# Side-chain replacements in a minibinder against an archaeal thioredoxin

The target is an archaeal thioredoxin, a small protein of the family that catalyses thiol–disulfide exchange. The binding site consists mostly of loops, with contributions from helices and a strand.

Target sequence: MSSPEATSAPIHVESSDHLDELITDHEVVLVDYHAEWCGPCKMLEPTVEEIAEETDAVVAKVDIDELQELARSQQIRSVPTLQFYAHGEQLKEVIGVQSKEDLVDIIDAAA

Starting sequence of the 72-residue minibinder: PIVTHVIDRDDRFERYLVTVVIRDENGNLLPANTFIVDFDDSPEDREAIFSFVKDEAGIRRIIRDILRVMAQ

Predicted complex (target, then binder):
């Protein structure tokens, strides 16, 4: 097992397979579903950047218009939508802009 | 709290983009999101999109207004 993409910055997800690899290869993954037209997503960007830098969680950003089939299969009907994975399993989904404190609490509980 | 919204029609993807903005009594911007409502969504599907939103003061009225505009 390896984690070649553990970074201090959010990772742009390029495909459904890429997301599956991230979720499988890392203990805690925060998936941020977003879109270019999404103002609230822009409000959240500094927060998820800080999480990627300050925690062991991998932050994976999915552009819902780039990966339409993935977004549809996950039933993403609003952005931002944040999904938390631990050890390959989805633990929680939250919708809308969230405070860094709340997101870190979820990440810490997942570890 | 004051709840406002913006509806954008996106013909390329055949959907409405509904941004809901909430401000508290002090004028601070609270968590917001943009909902994706496809042109061919059924009434049940449209209602399900908003099921994750807590029924805070004014939110249900905004949902009715959004659905009314989309019916036009």

The binder's third strand runs along the site, forming backbone hydrogen bonds with target Arg77, Val79 and Val97. Around it, the target presents nonpolar surface at Trp37, Pro40, Met43 and Ile95, and charges at Asp65 and Arg77.

All structures and binding effects described here are computed predictions, not experimental measurements. Each trial is compared with the parent sequence, meaning the best design up to that point.

## 1. Thr34→Val

With Thr34→Val in the binder's third strand, predicted affinity rises sharply. Valine retains threonine's contact with target Trp37 and its backbone hydrogen bond to Val79, and also reaches target Pro40, which binder Thr19 no longer touches. Exchanging a hydroxyl for a methyl group preserves the branched shape and probably suits this nonpolar patch better. Val34 is carried forward.

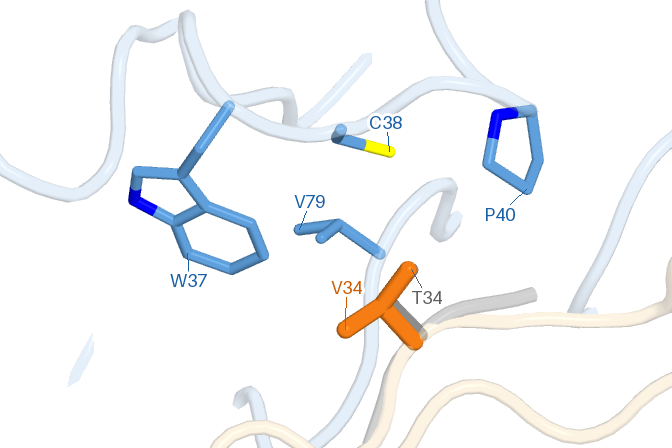
Thr34→Val, with the old side chain in gray, the new one in orange, and target Trp37, Cys38, Pro40 and Val79 in blue. Throughout, dashed lines are the polar contacts of just the one model drawn; only those that persist from model to model count as bonds in the text.

## 2. Ile49→Lys

Ile49→Lys, in the binder's first helix, is expected to hurt binding. Lysine lies against target Arg77 as isoleucine does, but the arginine loses its salt bridges to binder Asp38 and Asp41 and a hydrogen bond from the Ile36 backbone. A neighbouring positive charge plausibly pushes it away from these partners. Ile49 stays.

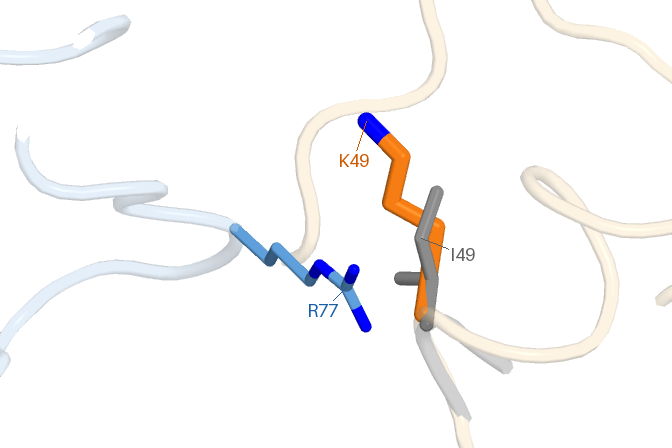
Ile49→Lys beside target Arg77.

## 3. Ile36→Ala

Predicted affinity is far lower with Ile36→Ala in the third strand. Isoleucine rests against target Trp37 and Arg77, whereas alanine keeps only the backbone pairing with Arg77. A lone methyl group seems too small to cover the tryptophan, and the replacement is dropped.

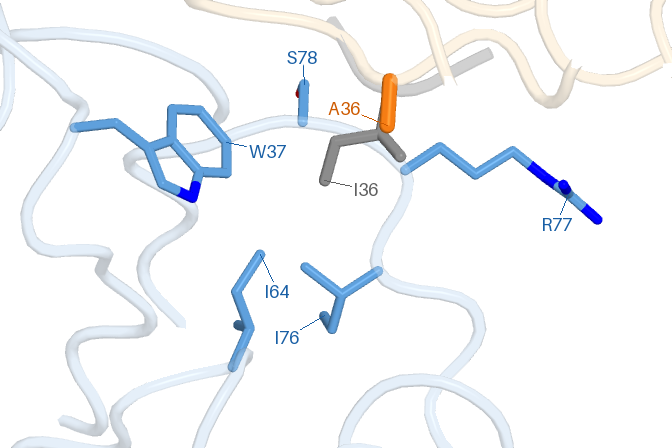
Ile36→Ala among target Trp37, Ile64, Ile76, Arg77 and Ser78.

## 4. Phe13→Tyr

The loop replacement Phe13→Tyr is predicted to impair binding. Both rings contact target Asp65 and Gln68, so the local contacts do not explain the result. Among several shifts elsewhere, target Arg77 loses its salt bridge to binder Asp38 and a hydrogen bond from the Ile36 backbone, suggesting an indirect cost of the added hydroxyl. The parent sequence keeps Phe13.

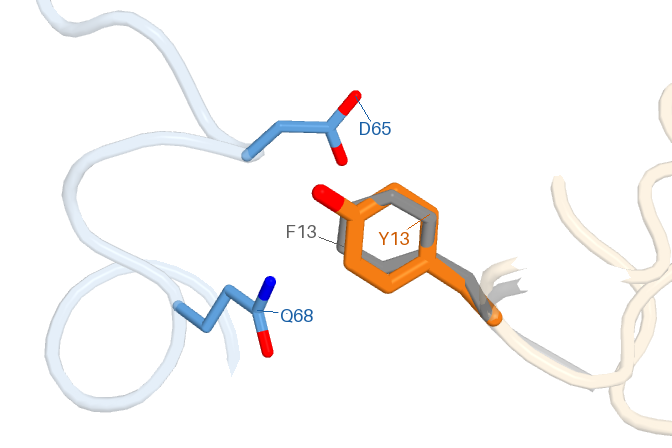
Phe13→Tyr near target Asp65 and Gln68.

## 5. Asn33→Val

Asn33→Val, in the third strand, is predicted to improve binding greatly. In the parent sequence, asparagine touches target Ser78 and Ile95 and hydrogen-bonds to Ser78 and the Gly96 backbone. Valine instead sits against Gly96, while binder Leu30 gains contact with target Met43 and binder Phe35 with target Ile95. A nonpolar residue that favors strands may be worth more here than hydrogen bonds, which must repay the cost of shedding water. Val33 joins the parent sequence.

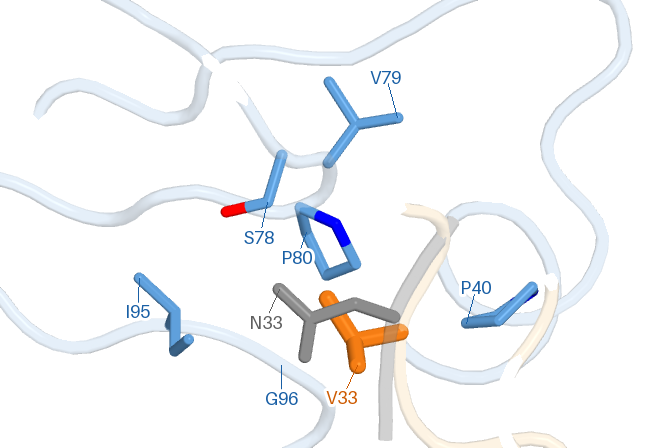
Asn33→Val with target Pro40, Ser78, Val79, Pro80, Ile95 and Gly96.

## 6. Asp41→Glu

Predicted affinity falls steeply with Asp41→Glu in a binder loop. Glutamate maintains the salt bridge to target Arg77, but binder Asp38 loses its own. The longer side chain may disturb the arrangement that lets both acids share the arginine, although this may not account for the whole loss. Asp41 is retained.

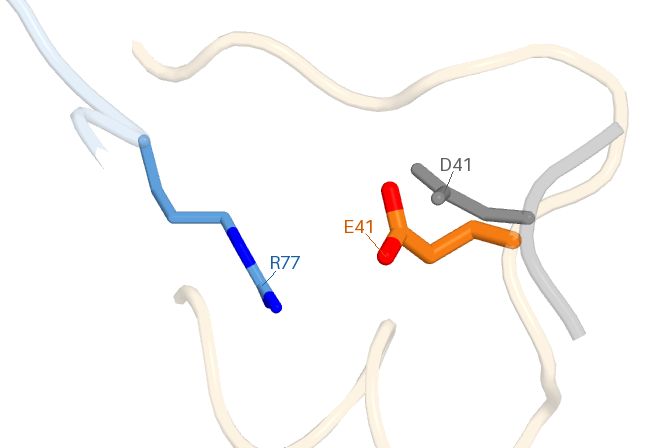
Asp41→Glu beside target Arg77.

## 7. Ile36→Thr + Asp41→Leu

Together, Ile36→Thr + Asp41→Leu are expected to hurt binding severely. In the strand, threonine keeps the contact with target Trp37 and the backbone pairing with Arg77, but loses isoleucine's other interactions with that arginine. In the loop, leucine cannot form a salt bridge and makes no lasting target contact. Binder Asp38 also parts from Arg77, and binder Phe35 from target Ile95. Leaving the arginine without its acids is a likely cause, but the replacements cannot be judged separately. Neither is kept.

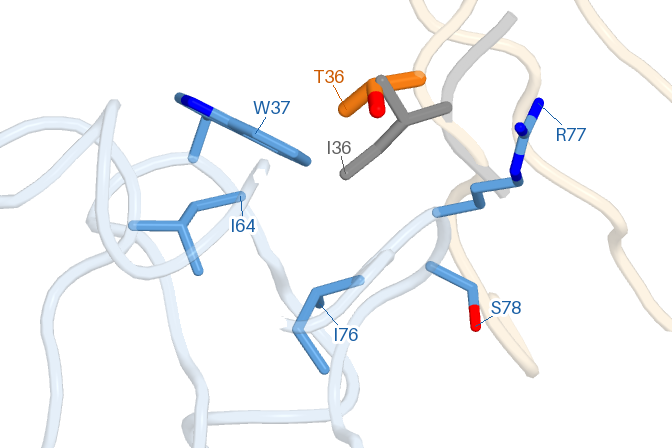
Ile36→Thr among target Trp37, Ile64, Ile76, Arg77 and Ser78.

## 8. Phe13→Asn

With Phe13→Asn, predicted affinity is much lower. The phenyl ring lies against target Asp65 and Gln68, while the smaller asparagine only grazes Gln68. Binder Leu30 also leaves target Met43, and new contacts from binder Ala32 and Ile36 do not compensate. This loop position may need the bulk or flat shape of a ring, and Phe13 remains.

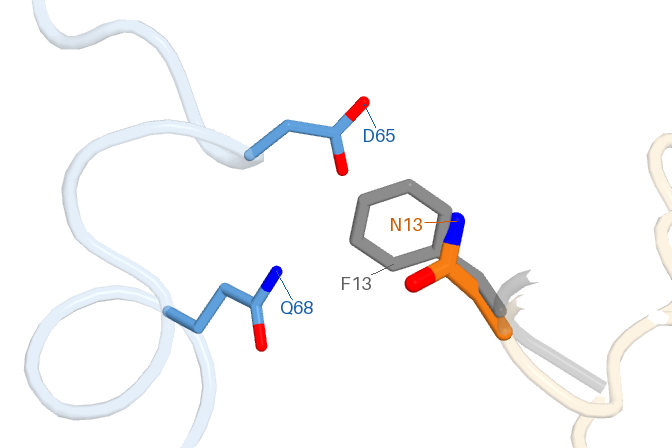
Phe13→Asn near target Asp65 and Gln68.

## 9. Pro31→Asn + Phe52→Pro

For Pro31→Asn + Phe52→Pro, in the third strand and first helix respectively, predicted affinity is higher. Pro31 touches target Met43 in the parent sequence, whereas asparagine lies against target Gly96 and hydrogen-bonds to the backbone of Ile95 and Val97. Pro52 preserves phenylalanine's contact with Ile95. Nearby, binder Ala32 gains target Pro40 and binder Leu30 loses Met43.

The new hydrogen bonds offer a plausible explanation, particularly as proline usually strains a helix, but neither replacement is tested alone. Both are carried forward.

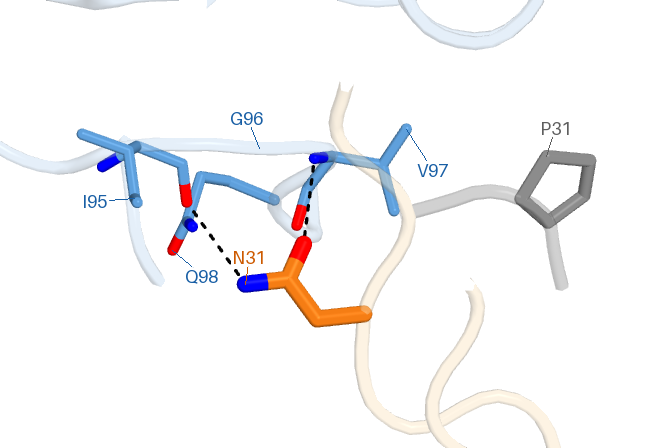
Pro31→Asn with target Ile95, Gly96, Val97 and Gln98, the old binder superimposed on the new pose.

## 10. Phe13→His

Phe13→His leaves predicted affinity essentially unchanged. Phenylalanine contacts target Asp65 in this parent sequence, while histidine only brushes Asp65 and Gln68. Close contact therefore seems less important than shape: a flat ring without tyrosine's projecting hydroxyl fits all the results here, although they come from different parent sequences. Histidine is not adopted.

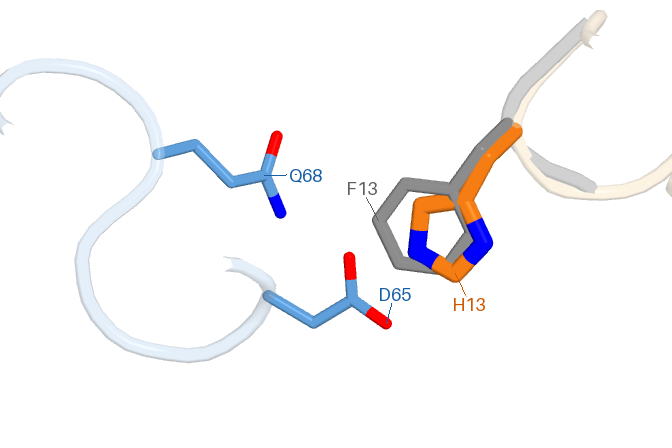
Phe13→His near target Asp65 and Gln68.

## 11. Pro1→Leu + Arg46→Val

Pro1→Leu + Arg46→Val is predicted to have little effect on binding. One position is the binder's amino terminus and the other lies in its first helix. Neither engages the target consistently before or after replacement, which probably explains the neutral result. The parent sequence stands.

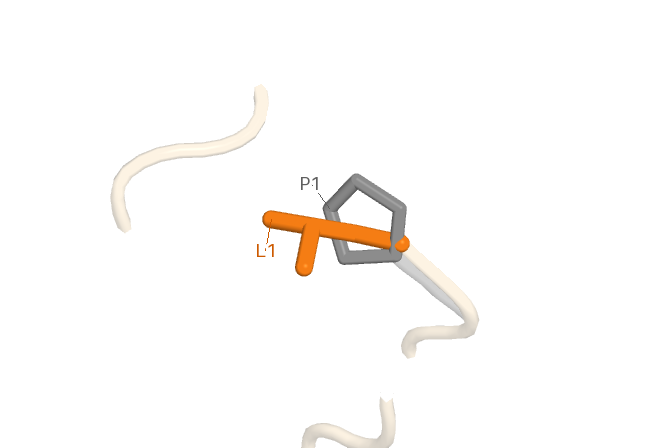
Pro1→Leu, with no target residue near enough to be drawn.

## 12. Arg15→Ile

Arg15→Ile, in the second strand, is predicted to impair binding strongly. Arginine lies against target Trp37 and forms a salt bridge with Asp65, and the shorter, uncharged isoleucine does neither. The binder shifts on the target: Phe13 leaves Asp65, and target Arg77 loses the Asp38 salt bridge and a hydrogen bond from the Ile36 backbone. Arg15 appears to help set the binder's orientation, and it stays.

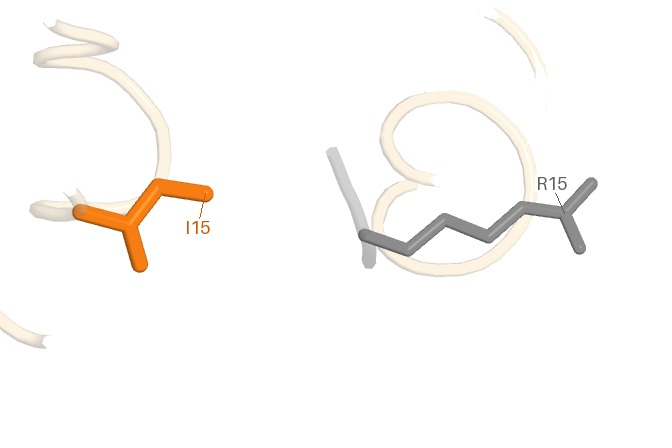
Arg15→Ile, with the old binder superimposed on the new pose and no target residue near enough to be drawn.

## 13. Leu29→Ile + Ala32→Val

Predicted affinity holds about level with Leu29→Ile + Ala32→Val. At loop position 29, isoleucine gives up only a marginal contact with target Met43. In the third strand, Val32 reproduces alanine's contact with target Pro40 and its backbone pairing with Val97. The extra bulk seems to add little, and neither replacement is retained.

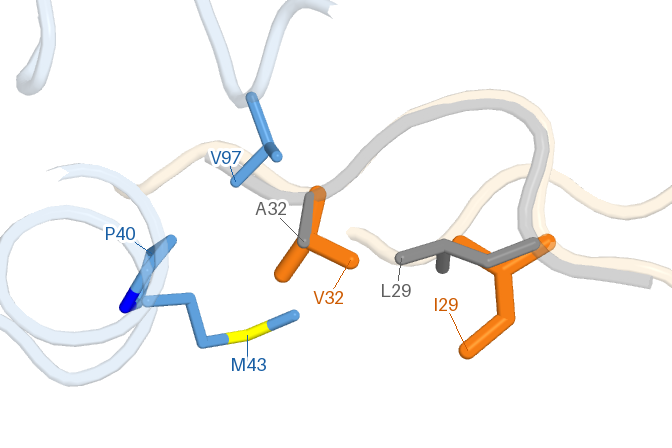
Ala32→Val + Leu29→Ile with target Pro40, Met43 and Val97.

## 14. Asp38→Arg

With Asp38→Arg in the third strand, predicted affinity falls. The salt bridge to target Arg77 gives way to a positive charge close to that same arginine. Exchanging attraction for repulsion is the likely reason, and the parent sequence keeps Asp38.

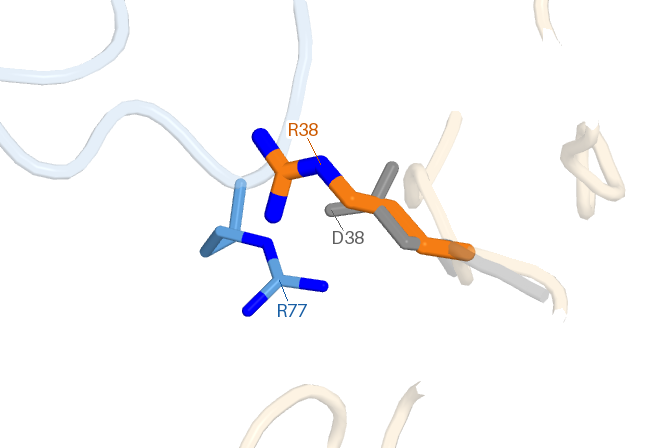
Asp38→Arg beside target Arg77.

## 15. Ile36→Val

Ile36→Val is expected neither to help nor to hurt binding appreciably. Valine no longer rests against target Arg77, but it preserves the backbone's hydrogen bonds to that residue and the contact with target Trp37. Set beside the alanine result, this suggests that a branched nonpolar side chain reaching the tryptophan is sufficient. Ile36 remains.

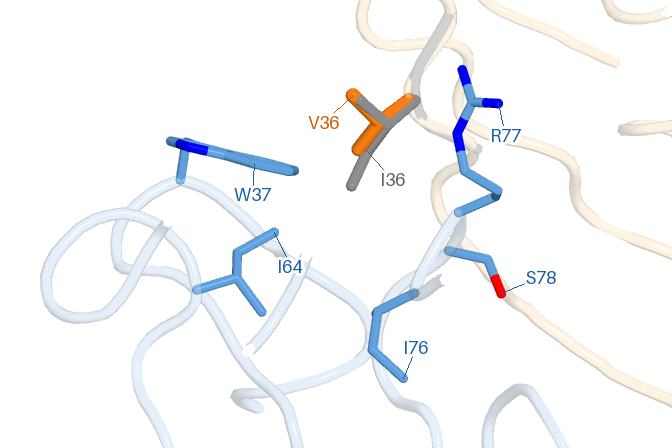
Ile36→Val among target Trp37, Ile64, Ile76, Arg77 and Ser78.

## 16. Leu17→His

Predicted affinity is about the same with Leu17→His in the second strand. Histidine takes over leucine's contact with target Trp37, although binder Arg15 no longer touches that ring. The flat imidazole may be an adequate partner for tryptophan despite its polarity. The replacement is not carried forward.

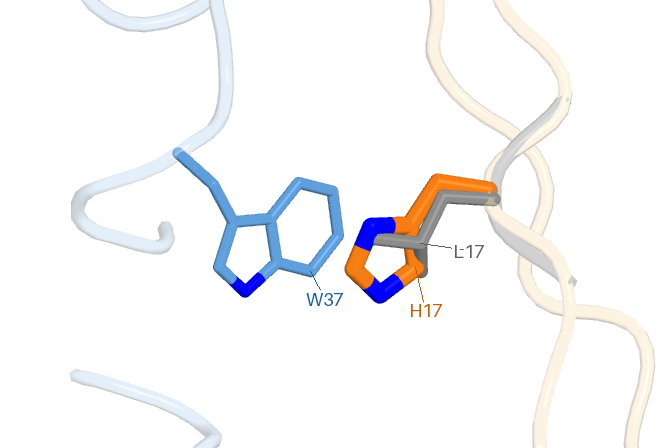
Leu17→His beside target Trp37.

## The final design

The best design is the one from trial 9, carrying Pro31→Asn + Asn33→Val + Thr34→Val + Phe52→Pro. Its predicted affinity is far higher than that of the starting sequence, and its interface is modelled with confidence.

Final sequence: PIVTHVIDRDDRFERYLVTVVIRDENGNLLNAVVFIVDFDDSPEDREAIFSPVKDEAGIRRIIRDILRVMAQ

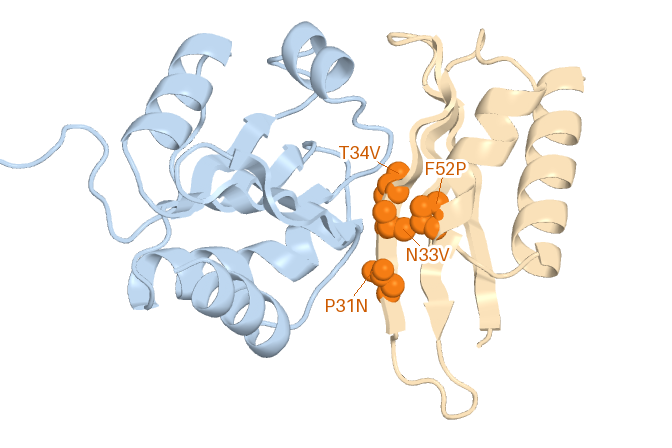
The final complex, with the target in pale blue, the binder in pale orange, and side chains that differ from the start as orange spheres.

## What this target wants from a binder

The predictions favor a binder strand that pairs with the target backbone at Arg77, Val79 and Val97 and carries branched nonpolar side chains. These are valine at position 33 against target Ile95 and Gly96, valine at 34 against Trp37 and Pro40, and isoleucine or valine at 36 against Trp37. Binder Asn31, which hydrogen-bonds to the target backbone, is favored in combination with Pro52, though their separate contributions are unknown.

Around this strand, the models favor well-placed complementary charges. Binder Arg15 pairs with target Asp65 while lying against Trp37, and binder Asp38 and Asp41 share target Arg77, with the binder's uncharged Ile49 alongside. Binder position 13 accepts phenylalanine or histidine, and positions 1, 17, 29, 32 and 46 tolerate the replacements tried.

The predictions argue against the polar Asn33 and Thr34 in the binder, alanine at 36, asparagine or tyrosine at 13, and isoleucine in place of Arg15. Near target Arg77, they disfavor positive charge at binder position 38 or 49, and even the lengthening of Asp41 to glutamate.